Tuning a nanobody against an SRPBCC family protein

The surface that the binder covered was a patch of neighboring strands, edged by loops, on an SRPBCC family protein from Actinomycetes. Proteins of this family share a fold built around a deep ligand-binding pocket. The binder was a nanobody, a single antibody domain that reaches its target mainly through three loops, CDR1, CDR2 and CDR3, held on a framework. Every structure and every binding effect described here was computed; none was measured. Residues are numbered sequentially along each chain as shown.

Target sequence: MITVEHVAAYPAAPEAVFAVLADLERHPDWQADVLSAHVDGPVRQDATVTQVRKVMGKRAEITLTVAELVPGERLVLRTAPGTRPGVTQRYTVTADGPGSRVEFRLELDGVPKLAEHLVRAQLGKQVPLLFDRLGALVAAR
Starting nanobody: QVQLVESGGGLVQAEGSLRLSCLVSGDIDSVNIMGWYRQAPGKQREFVARINSAGSTAYADSVRGRFTISKDNSKKTLYLQMGSLQPEDTAVYYCRLLSSAAYWGQGTQVTVSS

Co-folded model of the target and the binder:
Amino acid sequence: MITVEHVAAYPAAPEAVFAVLADLERHPDWQADVLSAHVDGPVRQDATVTQVRKVMGKRAEITLTVAELVPGERLVLRTAPGTRPGVTQRYTVTADGPGSRVEFRLELDGVPKLAEHLVRAQLGKQVPLLFDRLGALVAAR
Amino acid sequence: QVQLVESGGGLVQAEGSLRLSCLVSGDIDSVNIMGWYRQAPGKQREFVARINSAGSTAYADSVRGRFTISKDNSKKTLYLQMGSLQPEDTAVYYCRLLSSAAYWGQGTQVTVSS
């Protein structure tokens, strides 16, 4: 299992940052490898979101479930059972003075052993860039 | 550019059937997800059914067993076969495509009279 963690801080209030995180159909606006996304109904626990992602120049369909939602505080997205690799994305938003602190944890299960160190290294470089783009989006609002 | 054009809506009596079509124009990637969504007056748009490029399907509980999603790749057409229609199925039905971007059709009205 691969685990990648990142912490980012933003001048925007927690509810403003969380609104962008929870707007699942707008994830392509800050996650460069997500080409399109759709949510089956309202964003709530157990909602299904479907994405077309670009991975290594090729497209893949990914189905995620909202495994946990605590408004303004926590969002957990998990791949549907049987997906390889299994992916869990955990976002926790807390106040940091007038601004916000976002803690992110990415877990990948089922990545081939021979590829694990390369995948971990690539994610370690890419994840901070995603949160830089998130910051730009929140600031532009 | 990609366009989605729905057709096949109309007025039908309860317990009747309709077949909706969605014609896709333009080039799309072989990895895609297509679906049907609907919006009744005064309600939020809701998921009805989807089909992926491998042919795997999913349905909303409210339509499972009554509706069938399918596609014909040679005609670039998505279908929704609707059977055992009830007045609560009355809505504007929208085609959706997820590919290199997300697209919606213009919608087609389905009205089920009692």

The covered patch was mixed in character. The target's Leu35, Ala37 and Val52 were apolar, Ser36 and Thr50 were small and polar, and Asp40, Arg59 and Glu61 were charged. In the starting model, the binder's CDR1 placed Asp29 in a salt bridge with Arg59, Val31 against Arg59 and Ala60, and Ile33 against Thr50, Val52 and Glu61. From CDR2, Arg50 paired with Asp40 and Asn52 hydrogen-bonded to Glu61. From CDR3, Arg96 hydrogen-bonded to His38, Leu98 lay over Ser36, Ala37, His38 and Thr50, and the backbone of Ser99 hydrogen-bonded to Ser36. Framework residues Tyr37, Phe47 and Trp104 filled in around His38 and Asp40.

Each mutant below was made from the baseline, meaning the best design so far. Mutations came in pairs, so an outcome belongs to the pair unless another mutant helps to separate them.

1. Given Ser99Asn/Ala102Asp, both in CDR3, the model would expect diminished binding, and the baseline stayed as it was. Ser99 had offered its backbone to the target's Ser36, and Ala102 had sat at the edge of contact with the same residue. The mutant could not be placed with confidence, so there were no new contacts to compare. One possible reason is that Asp102 brought a charge to a spot where a small, neutral side chain had been tolerated.

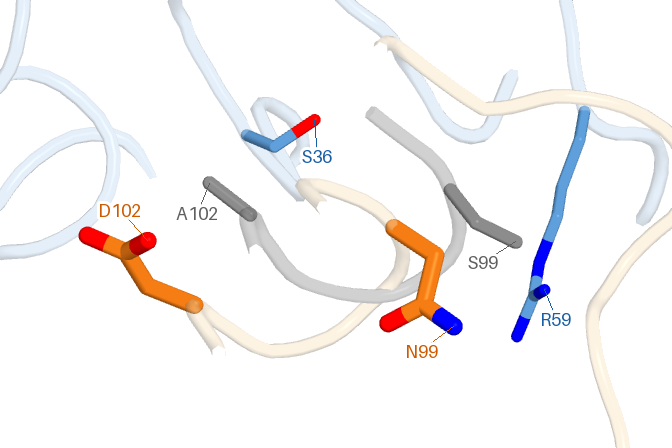
Ser99Asn/Ala102Asp near the target's Ser36 and Arg59, with the old side chains gray, the new ones orange and the target's residues blue. The close-ups each come from a single predicted structure, whose polar contacts are dashed; some don't hold up in repeat predictions, and the text doesn't count them.

2. With Ser99Asn/Ala101Gly applied, again in CDR3, binding to the target was presumably enhanced by a large margin, and this mutant became the new baseline. Asn99 kept the backbone hydrogen bond to Ser36, while Gly101 gave up a light touch on Leu35. Elsewhere, the binder's Phe47 gained His38 and Gly41, and Arg50 gained His38, but Ile33 lost Glu61, Tyr37 lost His38 and Leu98 lost Ala37. These exchanges do not account for so large a gain. Asn99 had also been present in the first, weaker mutant, so it was no guarantee of improvement.

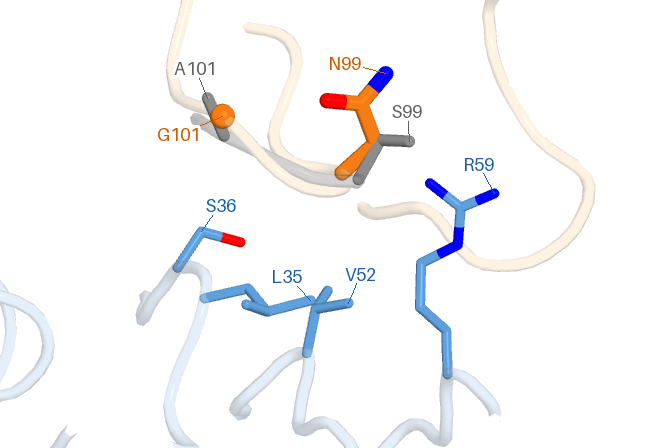
Ser99Asn/Ala101Gly near the target's Leu35, Ser36, Val52 and Arg59.

3. The Asn52Phe/Ser100Phe mutant may well bind the target far less tightly than the baseline, which was kept. In the baseline, Asn52 of CDR2 hydrogen-bonded to Glu61, and Ser100 of CDR3 hydrogen-bonded to Arg59. The mutant had no reliable predicted pose. A plausible reason is that phenylalanine's apolar side chain cannot hydrogen-bond, and both positions faced charged residues.

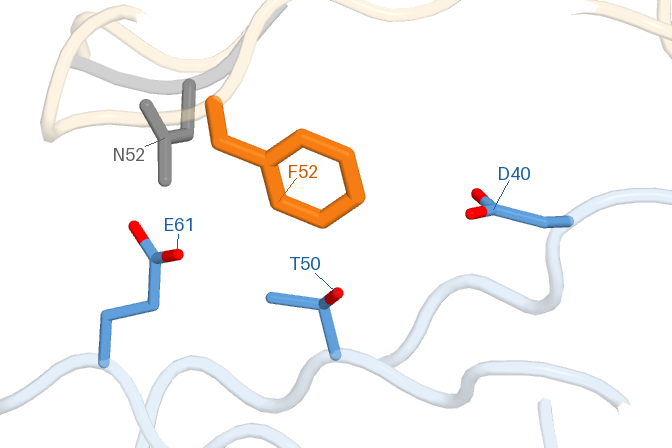
Asn52Phe laid onto the earlier design's pose, near the target's Asp40, Thr50 and Glu61.

4. The Asn52Arg/Ala58Asp mutant, with both changes in CDR2, was scored against the baseline, and its predicted binding was judged worse; the baseline was retained. Arg52 still lay against Glu61 but hydrogen-bonded to Thr63 instead. Ala58 had brushed Asp40, whereas Asp58 held no steady contact. Phe47 lost His38 and Gly41, and Arg50 lost His38, although Ile33 regained Glu61 and Tyr37 regained His38 and hydrogen-bonded to Asp40. Asp58 probably suited this spot poorly because its negative charge would be repelled by the target's Asp40.

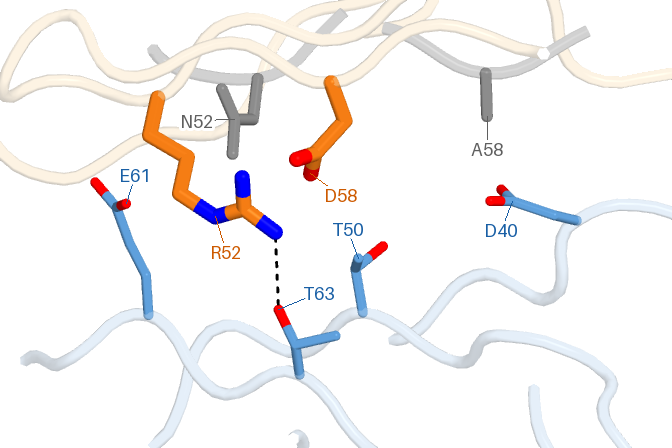
Asn52Arg/Ala58Asp near the target's Asp40, Thr50, Glu61 and Thr63.

5. Given Arg96Tyr/Leu98Ala, both in CDR3, the model would expect strongly diminished binding, so the baseline did not change. By this stage Arg96 formed a salt bridge with the target's Glu25, and Leu98 packed against Ser36 and His38. No trustworthy pose emerged for the mutant. The loss may reflect the smaller apolar surface of alanine, the missing charge at position 96, or both.

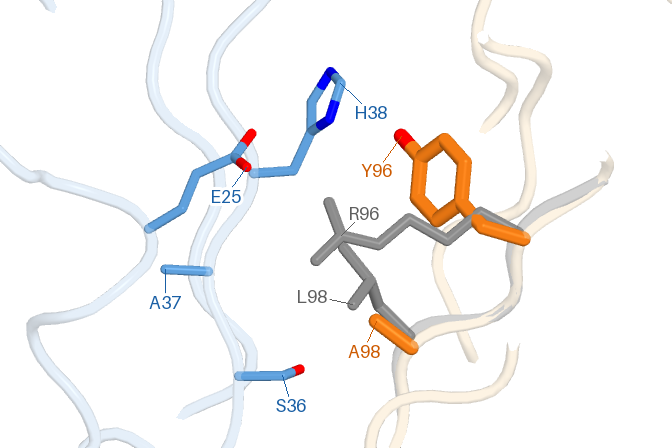
Arg96Tyr/Leu98Ala laid onto the earlier design's pose, near the target's Glu25, Ser36, Ala37 and His38.

6. With Ala58Gly/Ser100Asp applied, in CDR2 and CDR3, binding to the target was presumably enhanced, and the mutant was carried forward as the new baseline. Gly58 still grazed Asp40, much as alanine had. Ser100's hydrogen bond to Arg59 gave way to a salt bridge from Asp100, which also packed against Leu35 and Arg59. Ile33 gained Gln51 and Val52, and the backbone of Ser53 gained a hydrogen bond to Glu61. The attraction between Asp100 and the oppositely charged Arg59 probably helped, though glycine's share was not isolated.

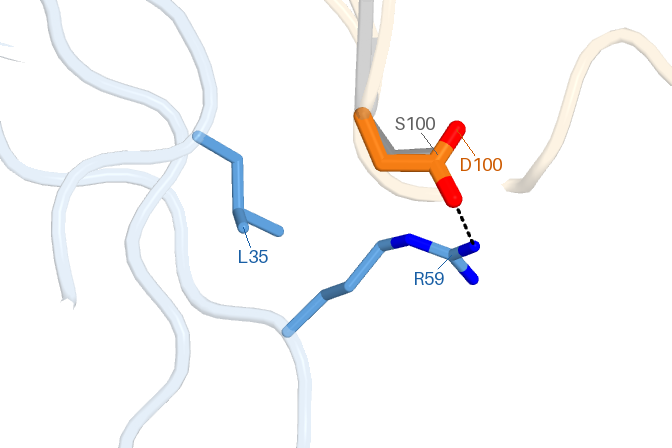
Ser100Asp near the target's Leu35 and Arg59.

7. The Arg96Met/Leu98Phe mutant, changed twice in CDR3, may well bind the target far less tightly than the baseline, which stayed in place. Arg96 now only grazed Glu25, while Leu98 still packed against Ser36 and His38. Again the mutant could not be positioned with confidence. Phenylalanine is bulkier than leucine and may not have fitted, but the change at position 96 prevents a firm assignment.

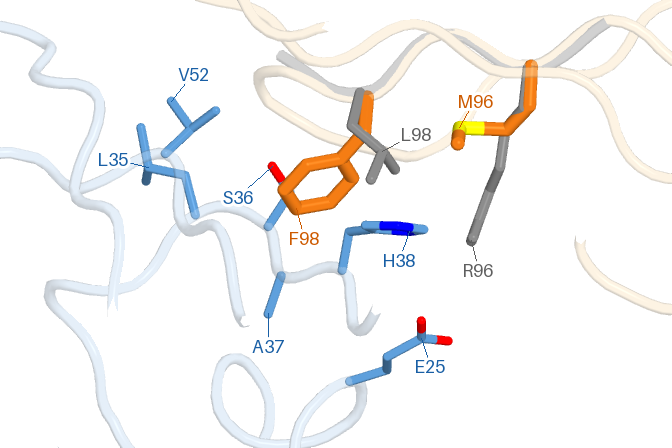
Arg96Met/Leu98Phe laid onto the earlier design's pose, near the target's Glu25, Leu35, Ser36, Ala37, His38 and Val52.

8. The Gly58Asn/Asp100Pro mutant was scored against the baseline, and its predicted binding was judged far worse; the baseline was kept. Gly58 in CDR2 had touched Asp40 only lightly, while Asp100 in CDR3 had paired with Arg59 and packed against Leu35. The model offered no dependable pose to replace these contacts. Proline carries no charge, so it could not have preserved the salt bridge, which may explain part of the loss.

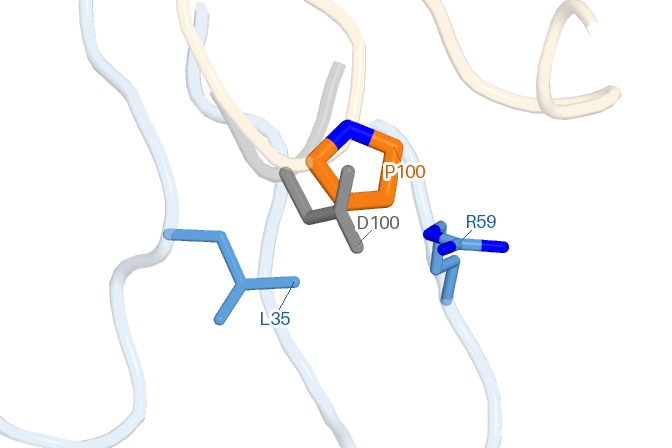
Asp100Pro laid onto the earlier design's pose, near the target's Leu35 and Arg59.

9. Given Ser53Asn/Ala54Tyr, neighbors in CDR2, the model would expect greatly diminished binding, and the baseline went forward unchanged. Ser53 had hydrogen-bonded to Glu61 through both its backbone and its side chain; Asn53 kept only the backbone bond. Tyr54 grazed Glu61 no more firmly than Ala54 had. Tyr37 gained His38, and Ile33 lost Gln51. The lost side-chain bond fits the direction of the result, but the contacts do not explain its size.

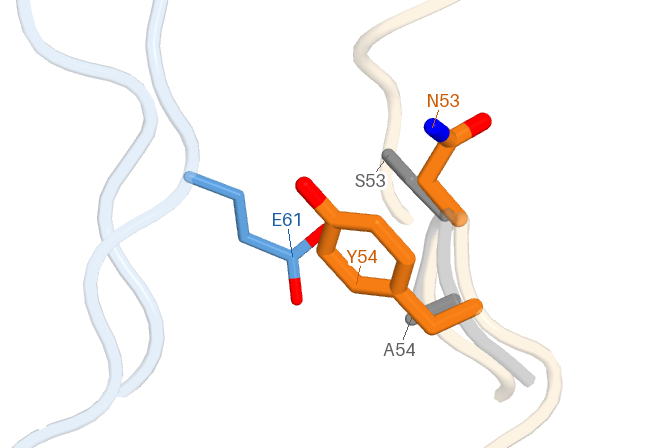
Ser53Asn/Ala54Tyr near the target's Glu61.

10. With Ala54Ser/Asn99Pro applied, in CDR2 and CDR3, binding to the target was presumably enhanced, and this mutant became the new baseline. Ser54 hydrogen-bonded to Glu61 through both backbone and side chain, where Ala54 had made only light contact. Pro99 gave up the backbone bond to Ser36 and packed against Leu35, Val52 and Arg59. In exchange, Ile33 lost Gln51, the backbone of Ser53 lost Glu61, and Leu98 lost His38. A small hydroxyl facing a charged glutamate is a sensible source of the gain, but the pair did not show which mutation mattered more.

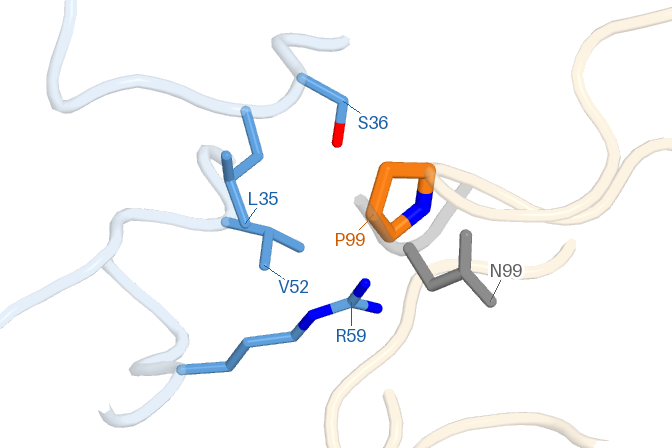
Asn99Pro near the target's Leu35, Ser36, Val52 and Arg59.

11. The Val31Pro/Asp100Arg mutant, changed in CDR1 and CDR3, may well bind the target about as tightly as the baseline, which was retained. Val31 had packed against Arg59, Ala60 and Glu61; Pro31 covered Val52, Arg59 and Ala60. Arg100 made no steady contact, so the salt bridge from Asp100 to Arg59 was gone. Asp29 stopped packing against Arg59, Pro99 lost Leu35, and Ser53 exchanged its side-chain bond to Glu61 for a backbone one. Arg96 regained its salt bridge with Glu25, and Leu98 regained His38. These gains may have offset the losses.

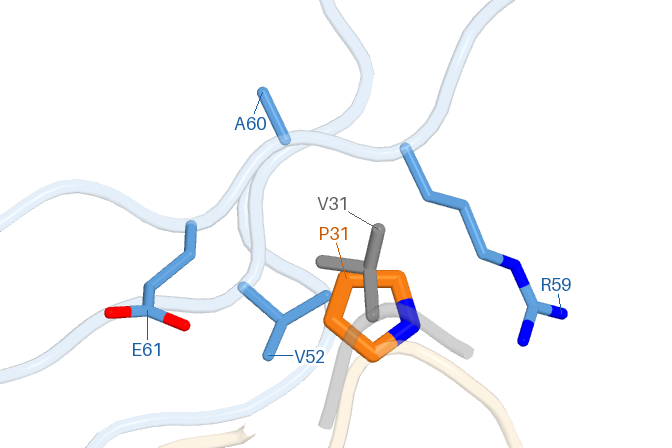
Val31Pro near the target's Val52, Arg59, Ala60 and Glu61.

12. The Ile33Phe/Ser54Ile mutant, changed in CDR1 and CDR2, was scored against the baseline, and its predicted binding was judged far worse, so the baseline held. Ile33 had packed against His38, Thr50 and Val52, and Ser54 had made its two hydrogen bonds to Glu61. The mutant's pose was too uncertain to read. Isoleucine's side chain cannot hydrogen-bond, so it probably served Glu61 poorly; the effect of Phe33 could not be separated.

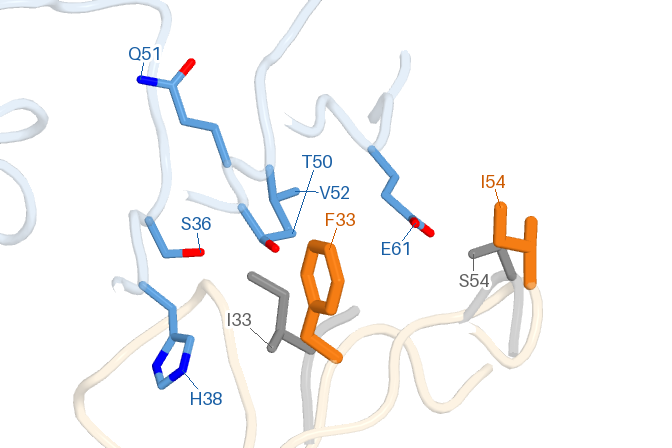
Ile33Phe/Ser54Ile laid onto the earlier design's pose, near the target's Ser36, His38, Thr50, Gln51, Val52 and Glu61.

13. Given Pro99Ser/Ala102Ser, both in CDR3, the model would expect binding that was essentially unaltered, and the baseline was not replaced. Ser99 restored the backbone hydrogen bond to Ser36 but lost proline's packing against Leu35, Val52 and Arg59. Position 102 had no steady contact before or after. Arg96 regained its salt bridge with Glu25, and Leu98 regained His38. The two arrangements at position 99 may be roughly interchangeable.

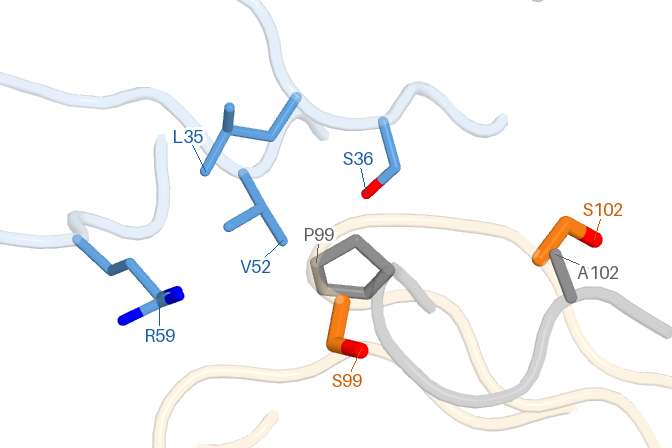
Pro99Ser/Ala102Ser near the target's Leu35, Ser36, Val52 and Arg59.

14. With Leu98Ser/Pro99Lys applied, also in CDR3, binding to the target was presumably reduced, and the baseline remained. Leu98 had packed against Ser36, which Ser98 merely grazed. Lys99 made the backbone bond to Ser36 but lost proline's packing. Val31 gained Val52 and Arg96 regained Glu25, apparently without making up the difference. The smaller, polar serine probably supplied too little apolar surface, though Lys99 may have contributed to the loss.

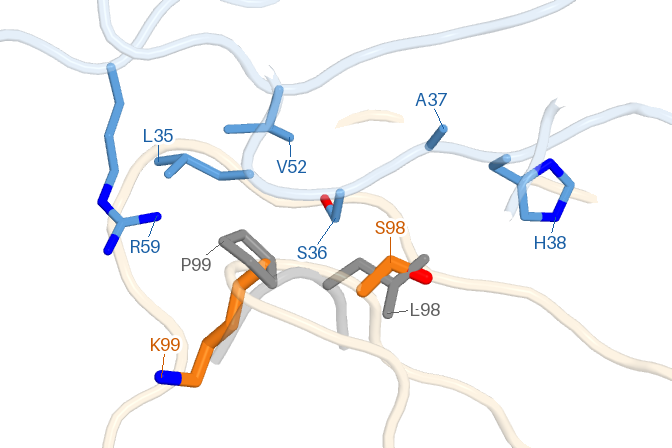
Leu98Ser/Pro99Lys near the target's Leu35, Ser36, Ala37, His38, Val52 and Arg59.

15. The Val31Ile/Gly58Ile mutant, changed in CDR1 and CDR2, may well bind the target far less tightly than the baseline, which was kept. Val31 had packed against Arg59, Ala60 and Glu61, and Gly58 had touched Asp40 lightly. No confident placement was obtained. Isoleucine is only slightly larger than valine, so the likelier problem was a bulky apolar side chain at position 58, beside the charged Asp40.

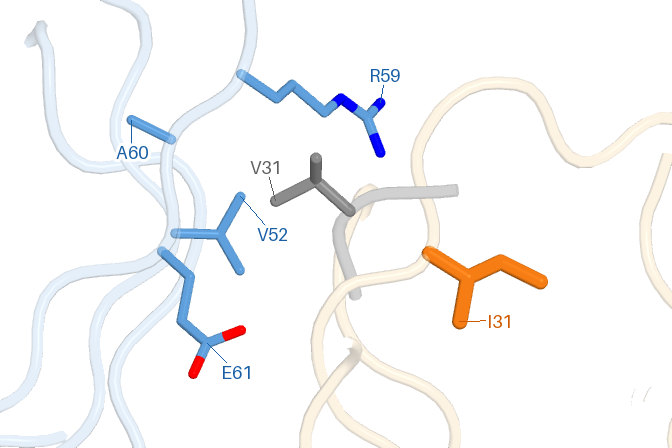
Val31Ile laid onto the earlier design's pose, near the target's Val52, Arg59, Ala60 and Glu61.

16. The Asn52Thr/Gly58Asn mutant, with both changes in CDR2, was scored against the baseline, and its predicted binding was judged far worse; the baseline stayed. Thr52 nevertheless kept both the hydrogen bond to Glu61 and the packing against it. Asn58 even gained a hydrogen bond to Asp40 and packed against it. The contacts therefore do not explain this result, a reminder that adding a contact need not improve a design.

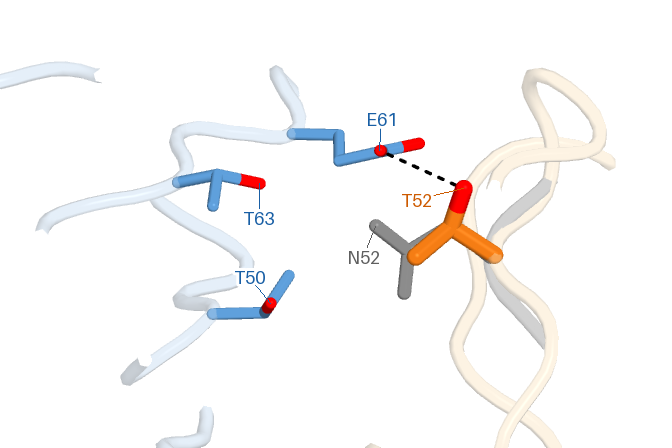
Asn52Thr near the target's Thr50, Glu61 and Thr63.

17. Given Val31Pro/Ser54Ala, in CDR1 and CDR2, the model would expect diminished binding, and the baseline was left in place. Pro31 covered the same Arg59, Ala60 and Glu61 as valine had. Ala54 lost both hydrogen bonds to Glu61, and Ser53 lost its side-chain bond there. Pro99 also let go of Val52 and Arg59, while Leu98 gained His38. Because Pro31 had appeared earlier in a mutant predicted to match the baseline, the missing hydroxyl at position 54 is the likelier cause, though not a proven one.

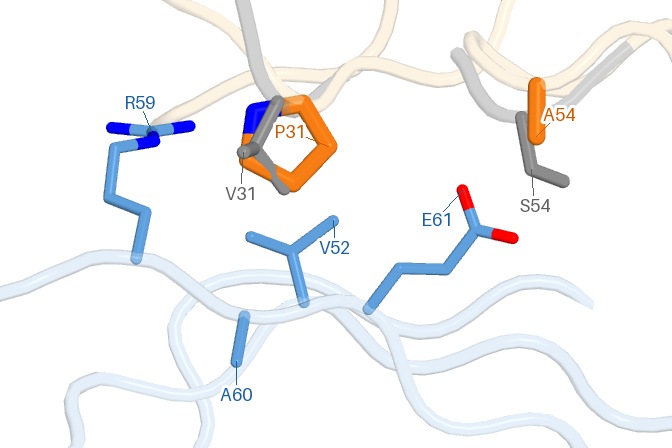
Val31Pro/Ser54Ala near the target's Val52, Arg59, Ala60 and Glu61.

18. With Val31Lys/Asn52His applied, in CDR1 and CDR2, binding to the target was presumably much reduced, and the baseline stood. Val31 had packed against Arg59, Ala60 and Glu61, and Asn52 had hydrogen-bonded to Glu61. The mutant yielded no pose worth interpreting. Lys31 would have placed a positive charge near the target's Arg59, a likely source of repulsion, but the share due to His52 remained unknown.

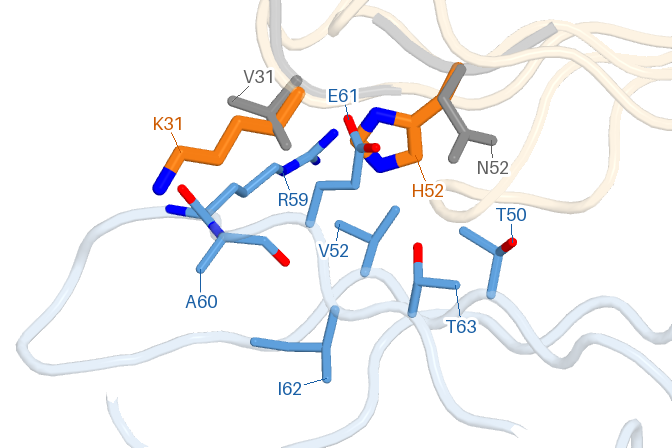
Val31Lys/Asn52His laid onto the earlier design's pose, near the target's Thr50, Val52, Arg59, Ala60, Glu61, Ile62 and Thr63.

The best design overall was the Ala54Ser/Asn99Pro mutant, which also carried Ala58Gly, Ser100Asp and Ala101Gly from earlier rounds. It was predicted to bind far better than the starting nanobody.

Final nanobody: QVQLVESGGGLVQAEGSLRLSCLVSGDIDSVNIMGWYRQAPGKQREFVARINSSGSTGYADSVRGRFTISKDNSKKTLYLQMGSLQPEDTAVYYCRLLPDGAYWGQGTQVTVSS

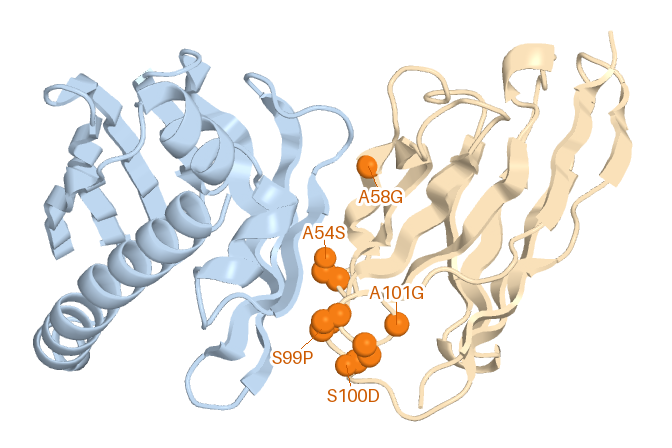
The whole final complex, with the target pale blue, the binder pale orange and the side chains that differ from the start shown as orange spheres.

What this target wants from a binder, as far as the predictions go, is a set of small, well-matched side chains. Facing Glu61, they favored hydrogen-bonding residues in CDR2: Asn52, Ser53 and Ser54. Every replacement tried at Asn52 belonged to a weaker pair, even threonine, which kept the same contacts. At position 54, serine was in the improved pair, while tyrosine, isoleucine and alanine were all in weaker ones.

Near Asp40, the predictions favored Arg50 for its opposite charge, with glycine at position 58. Aspartate, asparagine and isoleucine at 58 all came in losing pairs. Around Arg59, they favored Asp29 and a compact apolar residue at 31, where valine served and proline was tolerated in one pair, but lysine fared badly in another. Asp100 also suited Arg59, yet a mutant with Arg100 was predicted to do about as well, so that salt bridge may not be essential.

Over Ser36 and His38, the predictions favored leucine at position 98, since alanine, phenylalanine and serine all appeared in weaker pairs. Arg96 is best kept too, though it was only ever changed together with Leu98. Position 99 was more forgiving, as proline and serine came out about equal. Gly101 arrived with a large predicted gain that the contacts did not explain, so it is worth keeping without claiming to know why. The things to avoid are bulky or apolar side chains facing Glu61, negative charge beside Asp40, and trust in a new contact merely because it appears.